# Fitting a minibinder to a thioredoxin surface

A binding site that mixes greasy side chains, charged groups and exposed backbone poses a problem of exchange: covering the nonpolar parts is favorable, but each polar group stripped of water needs a new partner. Such a site faced a 91-residue minibinder on a thioredoxin family protein from Halorarius, of which the target may be a single domain. All structures and effects described here came from computer predictions of the interface, not from experiments.

Target sequence: MTVSLKDFYADWCGPCKTQDPILEELEAEFPDVNFEKVNVDEQQDVANEYQVRSLPTLVVENDDGIVERFVGVTQRDELETALQEAGA

Starting binder: GVEFEREDDGSVLIRVYRRLSKREMKRIIRRGARLAGITNLIFEDDDDDDDVLDLAAYAIDDDDDDGYRLFPAYEPLGDDRYLYQFKLLKQ

Each mutant was built on the baseline, the best design up to that point, and compared with it.

## The binder's fourth and fifth strands

The first mutant changed P to V at position 72, in the binder's fourth strand. The proline had rested against target S54 and made a backbone hydrogen bond with target L55. Predicted binding was stronger, and this became the baseline. V72 paired with the backbone of both R53 and L55 on the target, although binder Y74 lost its own backbone bonds. Valine suits a strand and has the backbone NH that proline lacks, which probably allowed the new pairing.

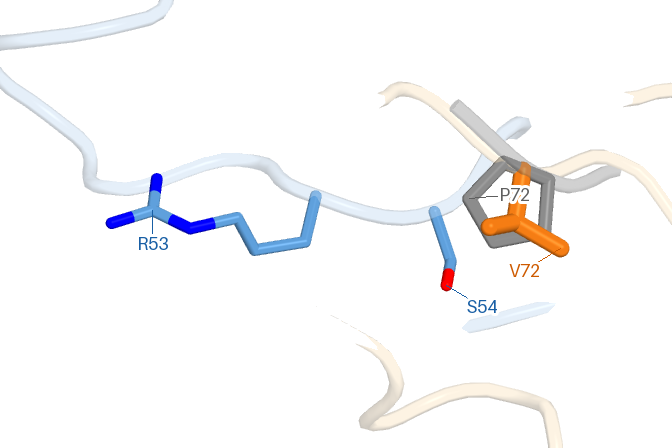
P to V at position 72 beside target R53 and S54, with the old side chain gray, the new one orange and target residues blue. Here and below, any dashes link polar atoms that lie close in one sampled model; the text counts only contacts that most of the models share.

Next came F to L at position 71 with L to Q at position 89, in the fifth strand. The phenylalanine had touched target W12, V40, A47, V52 and R53, and the leucine target D41 and Q44. The modelled interface improved, and both replacements were carried forward. L71 kept only W12 and R53, while Q89 hydrogen-bonded to D41 and the V40 backbone and still lay against Q44. An amide plausibly suited that polar patch better than a hydrocarbon, but neither replacement was tested alone.

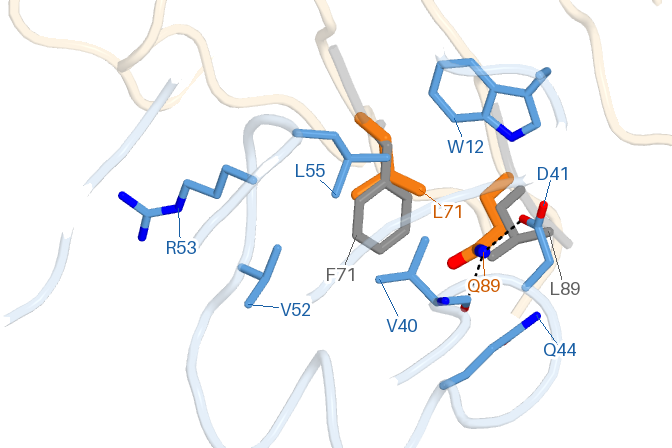
F to L at position 71 and L to Q at position 89, with target W12, V40, D41, Q44, V52, R53 and L55.

Y to K at position 74 was paired with K to W at position 90. The tyrosine had only grazed target P15 and L55, and the lysine had a backbone hydrogen bond to target Q44. The result was a predicted loss. K74 remained marginal, W90 lost the bond, and binder E75 no longer bonded to target T18. Those losses may have outweighed new contacts, including a salt bridge from binder E44 to target R53.

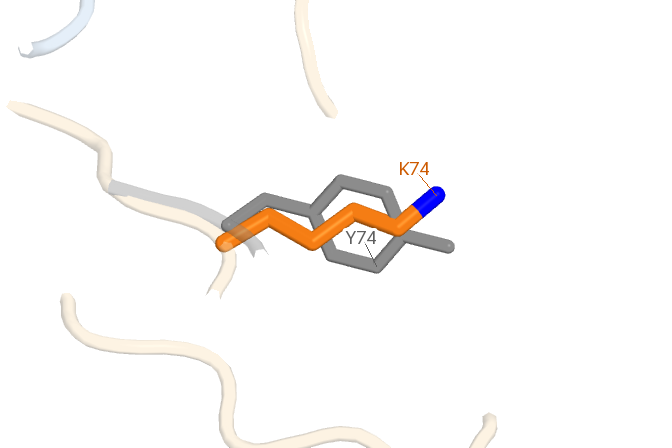
Y to K at position 74, with no target residue near enough to draw.

## Around the target's R53 and S54

Another mutant combined D to K at position 54, in a loop, with Y to H at position 84, in the fifth strand. The aspartate had brushed target S54, and the tyrosine had no lasting contact. Predicted binding was essentially unchanged, so the baseline stood. The new residues were equally detached, which probably explained why even a charge reversal was tolerated.

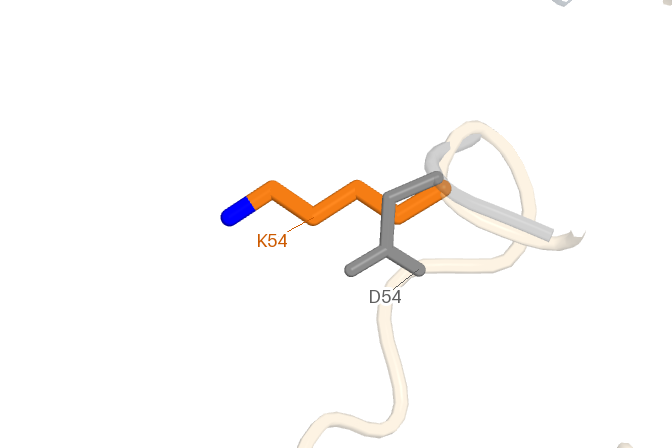
D to K at position 54, with no target residue within drawing range.

In the same binder loop, L to Q at position 53 accompanied A to S at position 56. The leucine had touched target S54 and V71, with a backbone hydrogen bond to S54, and the alanine had leaned on target R53. The modelled interface neither improved nor deteriorated appreciably. Binder Q53 kept the bond and the V71 contact, while S56 hardly reached the arginine. The lost packing seemed to matter little, and neither replacement was kept.

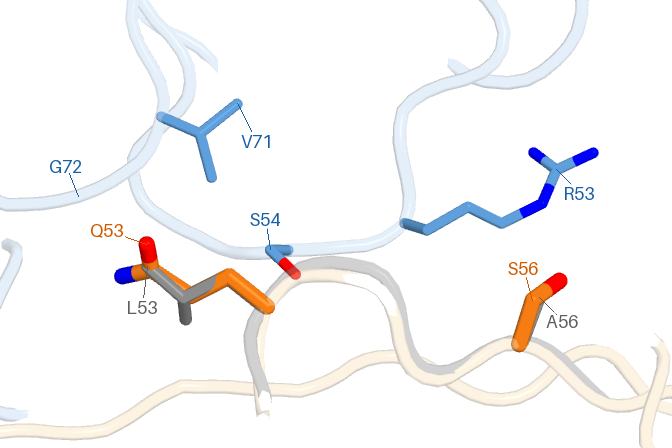
L to Q at position 53 and A to S at position 56, with target R53, S54, V71 and G72.

A single replacement, L to F at position 70, altered a fourth-strand residue that had only skimmed target R53. Predicted binding was weaker. The ring added no direct contact, and although binder R69 gained contacts with target V40, D41 and Q44, binder L53 lost its hold on target S54 and V71. The extra bulk may have displaced that loop.

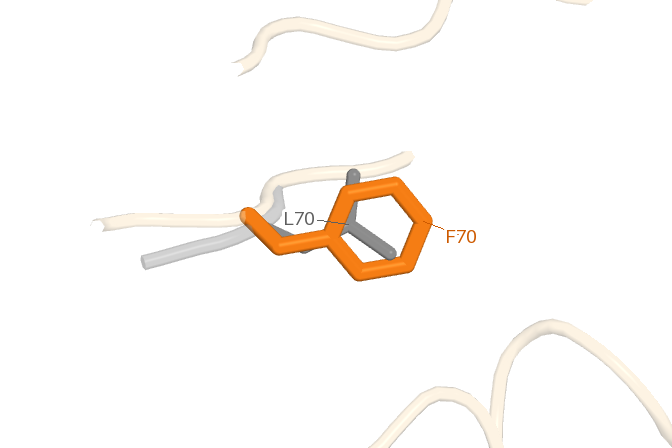
L to F at position 70, with no target residue close enough to appear.

## The region of target W12 and outlying loops

The replacement Q to R at position 85 involved a fifth-strand glutamine that lay against target W12 and hydrogen-bonded to the backbone of W12 and G14. A large predicted loss followed. Arginine kept the W12 interactions but not the G14 bond. Binder A73 also came away from target L55, and binder E75 lost its bond to target T18. The longer, charged side chain probably fitted poorly and unsettled the neighboring strand.

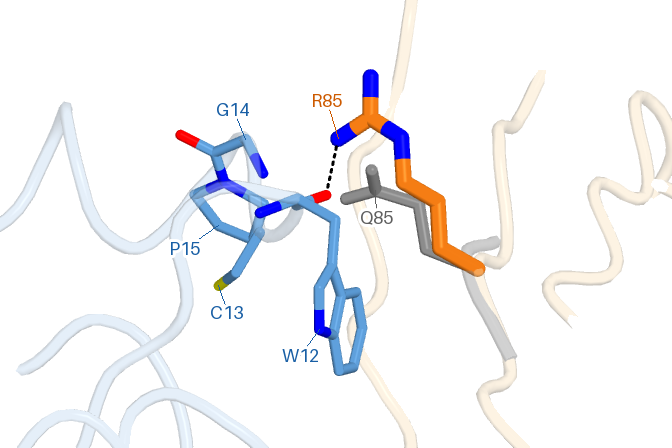
Q to R at position 85, with target W12, C13, G14 and P15.

A to S at position 56 returned, now with D to K at position 66. The alanine had touched target R53, whereas the loop aspartate had no regular partner. Predicted binding stayed about level, and the baseline was retained. Serine again made only glancing contact and K66 stayed clear of the target, suggesting that little depended on either position.

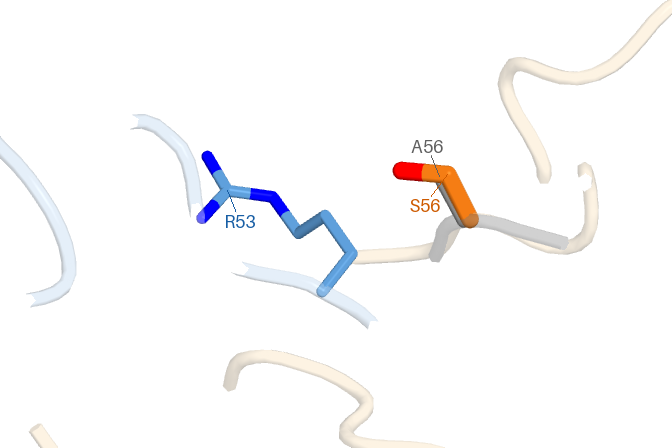
A to S at position 56, with target R53.

The following mutant carried L to Q at position 13, in the second strand, and L to V at position 71. Both leucines had pressed against target W12, and L71 also against target R53. The modelled interface deteriorated. Both new residues still reached W12, but the valine traded R53 for target L55, and hydrogen bonds to target N48 and T18 disappeared. Either a polar group beside the tryptophan or a shorter side chain at 71 could have been responsible.

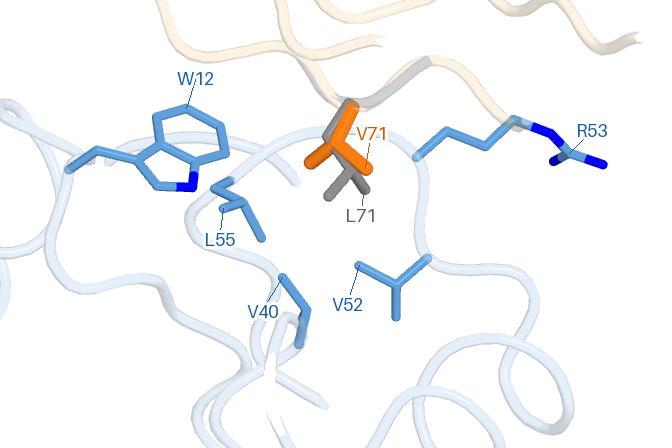
L to V at position 71, with target W12, V40, V52, R53 and L55.

V to D at position 72 was tried with K to L at position 90. The valine had paired with the backbone of target R53 and L55, and the lysine had its backbone bond to target Q44. Predicted binding was far weaker. No reliable arrangement of the complex emerged, so new contacts could not be assigned. Aspartate favors strands poorly and is costly to bury, making it a plausible cause, though the leucine may have contributed.

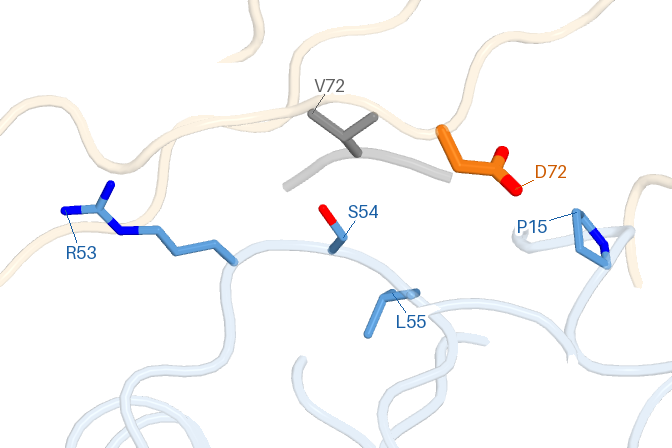
V to D at position 72, with target P15, R53, S54 and L55.

D to E at position 62 lengthened a loop residue that had no consistent target contact. There was no clear predicted gain or loss, and the baseline remained. Glutamate preserved the charge and likewise found no partner. Binder Q91 lost its hydrogen bond to target Q44, as in some earlier neutral mutants, so that bond appeared dispensable.

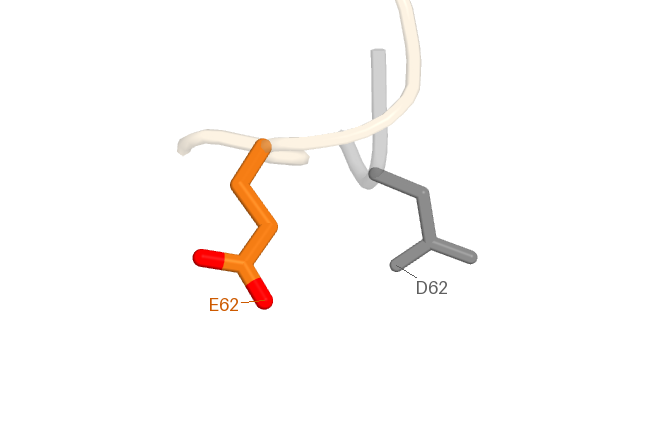
D to E at position 62, with no target residue near enough to show.

One mutant joined L to W at position 71 with Q to E at position 91, the binder's C terminus. The leucine had touched target W12 and R53, and the glutamine had hydrogen-bonded to target Q44 and N48. The modelled interface deteriorated sharply. W71 spread across target W12, V40, A47, V52, R53 and L55, but E91 lost contact and binder Q89 lost its V40 bond and its packing on Q44. The large ring may have crowded out those interactions, or the new charge may have disrupted them. Broader contact was no guarantee of a predicted gain.

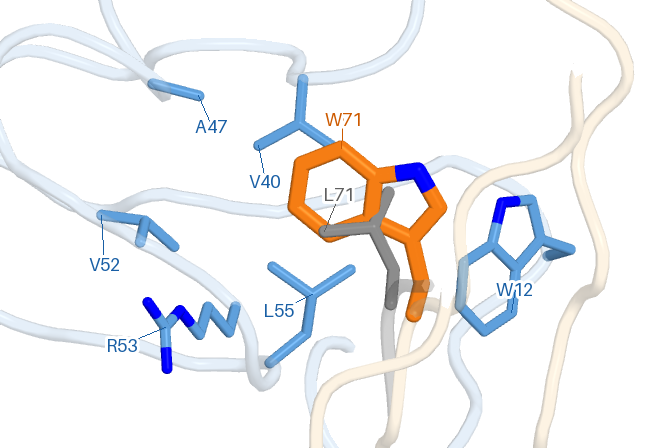
L to W at position 71, with target W12, V40, A47, V52, R53 and L55.

With Q to L at position 85, the glutamine bonded to the backbone of target W12 and G14 was tested again. This gave a predicted loss. Leucine still touched W12 but its side chain could form no hydrogen bonds, and binder A73 and E75 lost interactions with target P15 and T18, respectively. Arginine had kept the W12 bond yet fared worse, so the position seemed to need glutamine's size and neutrality as well as its bonding.

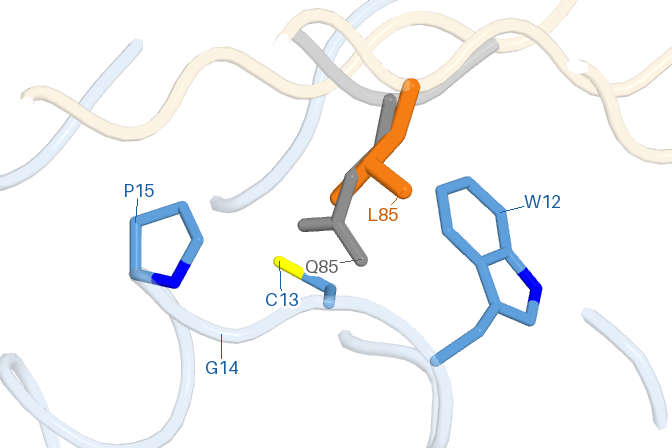
Q to L at position 85, with target W12, C13, G14 and P15.

## The flanks of the site

Y to V at position 74 came with Q to R at position 89. The tyrosine had been at the fringe of target P15 and L55, while the glutamine had bonded to target D41 and the V40 backbone and touched Q44. The mutant's predicted binding was weaker. V74 stayed at the fringe. R89 kept the V40 bond but merely lay against D41, despite their opposite charges, and nearby binder residues lost bonds to target Q44 and N48. Arginine may have been too long here, although the loss of tyrosine could also have mattered.

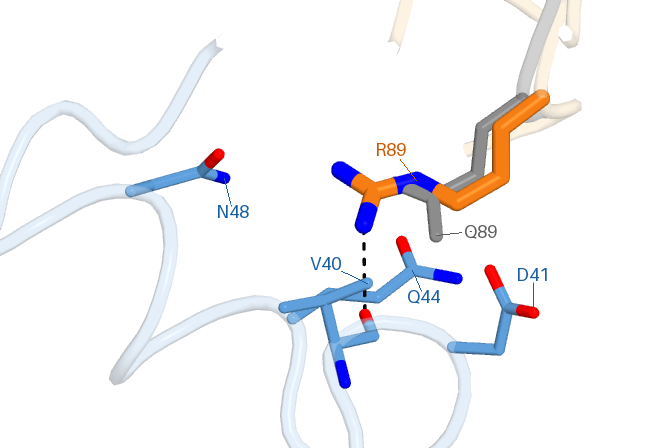
Q to R at position 89, with target V40, D41, Q44 and N48.

V to P at position 52 was combined with L to Q at position 53. The loop valine had no persistent contact, and the leucine had touched target S54 and V71, with a backbone bond to S54. A predicted gain made this the new baseline. P52 stayed off the target, but binder Q53 lay against S54 and V71 and bonded to the V71 backbone. Binder E44 formed a salt bridge with target R53, and binder V72 gained a backbone bond to S54. The same glutamine had brought no gain alongside S56, so proline may have shaped the loop to position it, though proline was never tested alone.

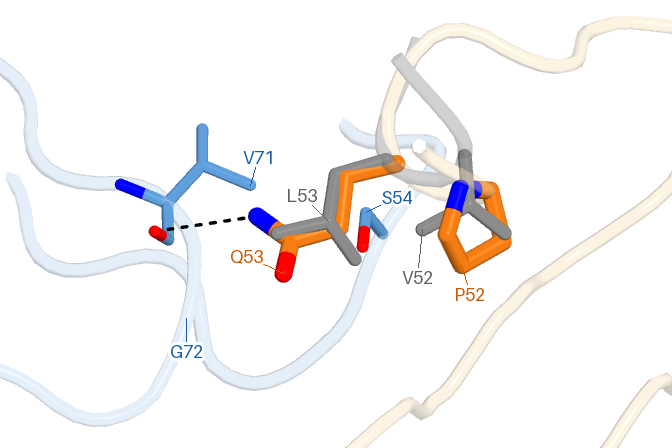
L to Q at position 53 and V to P at position 52, with target S54, V71 and G72.

L to W at position 55 was then made with Q to G at position 91. The loop leucine had scarcely met target R53, and the glutamine had bonded to target N48. The predicted loss was large. W55 gained no real contact, and glycine lost the N48 bond. The new salt bridge vanished too, as did the bonds from binder Q53 to target V71 and from binder V72 to target S54, although Q53 regained a backbone bond to S54. Tryptophan may have distorted the loop, but the two effects could not be separated.

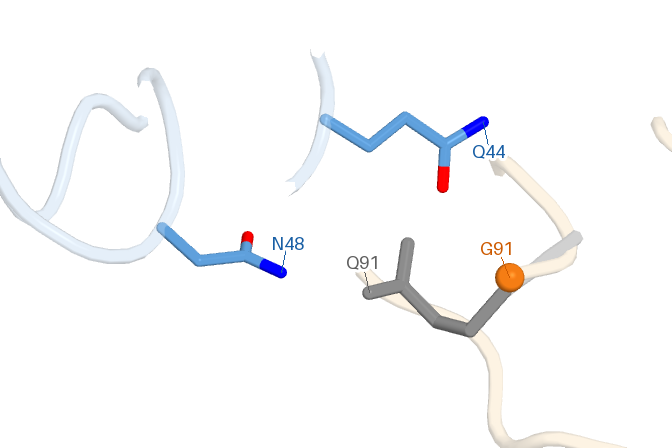
Q to G at position 91, with target Q44 and N48.

## The whole interface

The best design carried V to P at position 52, L to Q at 53, F to L at 71, P to V at 72 and L to Q at 89. Its modelled interface was confident, and its predicted binding was much stronger than that of the starting binder.

Final binder: GVEFEREDDGSVLIRVYRRLSKREMKRIIRRGARLAGITNLIFEDDDDDDDPQDLAAYAIDDDDDDGYRLLVAYEPLGDDRYLYQFKLQKQ

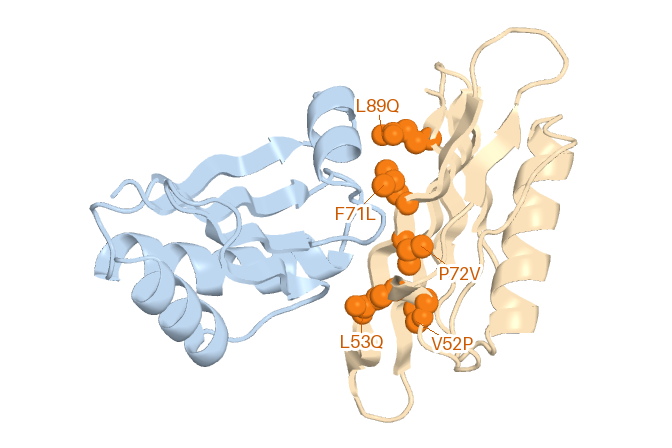
The final complex, with the target pale blue, the binder pale orange and side chains that differ from the start as orange spheres.

The predictions favored a strand-forming residue with a free backbone NH at binder position 72, paired with target R53 and L55. Beside it, leucine at 71 joined binder L13 and K87 around target W12, while the small A73 fitted against target C13, P15 and L55. Binder E75 was never replaced, but its bond to target T18 was missing in several mutants with weaker predicted binding.

At the polar positions, the predictions favored neutral amides. The clearest case was Q85, bonded to the backbone of target W12 and G14. Evidence from paired replacements supported Q89 at target V40 and D41, Q91 at target N48, and Q53, together with P52, at the backbone of target V71.

Binder positions 54, 56, 62, 66 and 84 tolerated the replacements tried. The predictions disfavored arginine or leucine at 85 and phenylalanine at 70. Less certainly, since each came with a second replacement, they argued against aspartate at 72, arginine at 89, valine at 71, loss of the tyrosine at 74, and tryptophan at 55, 71 or 90.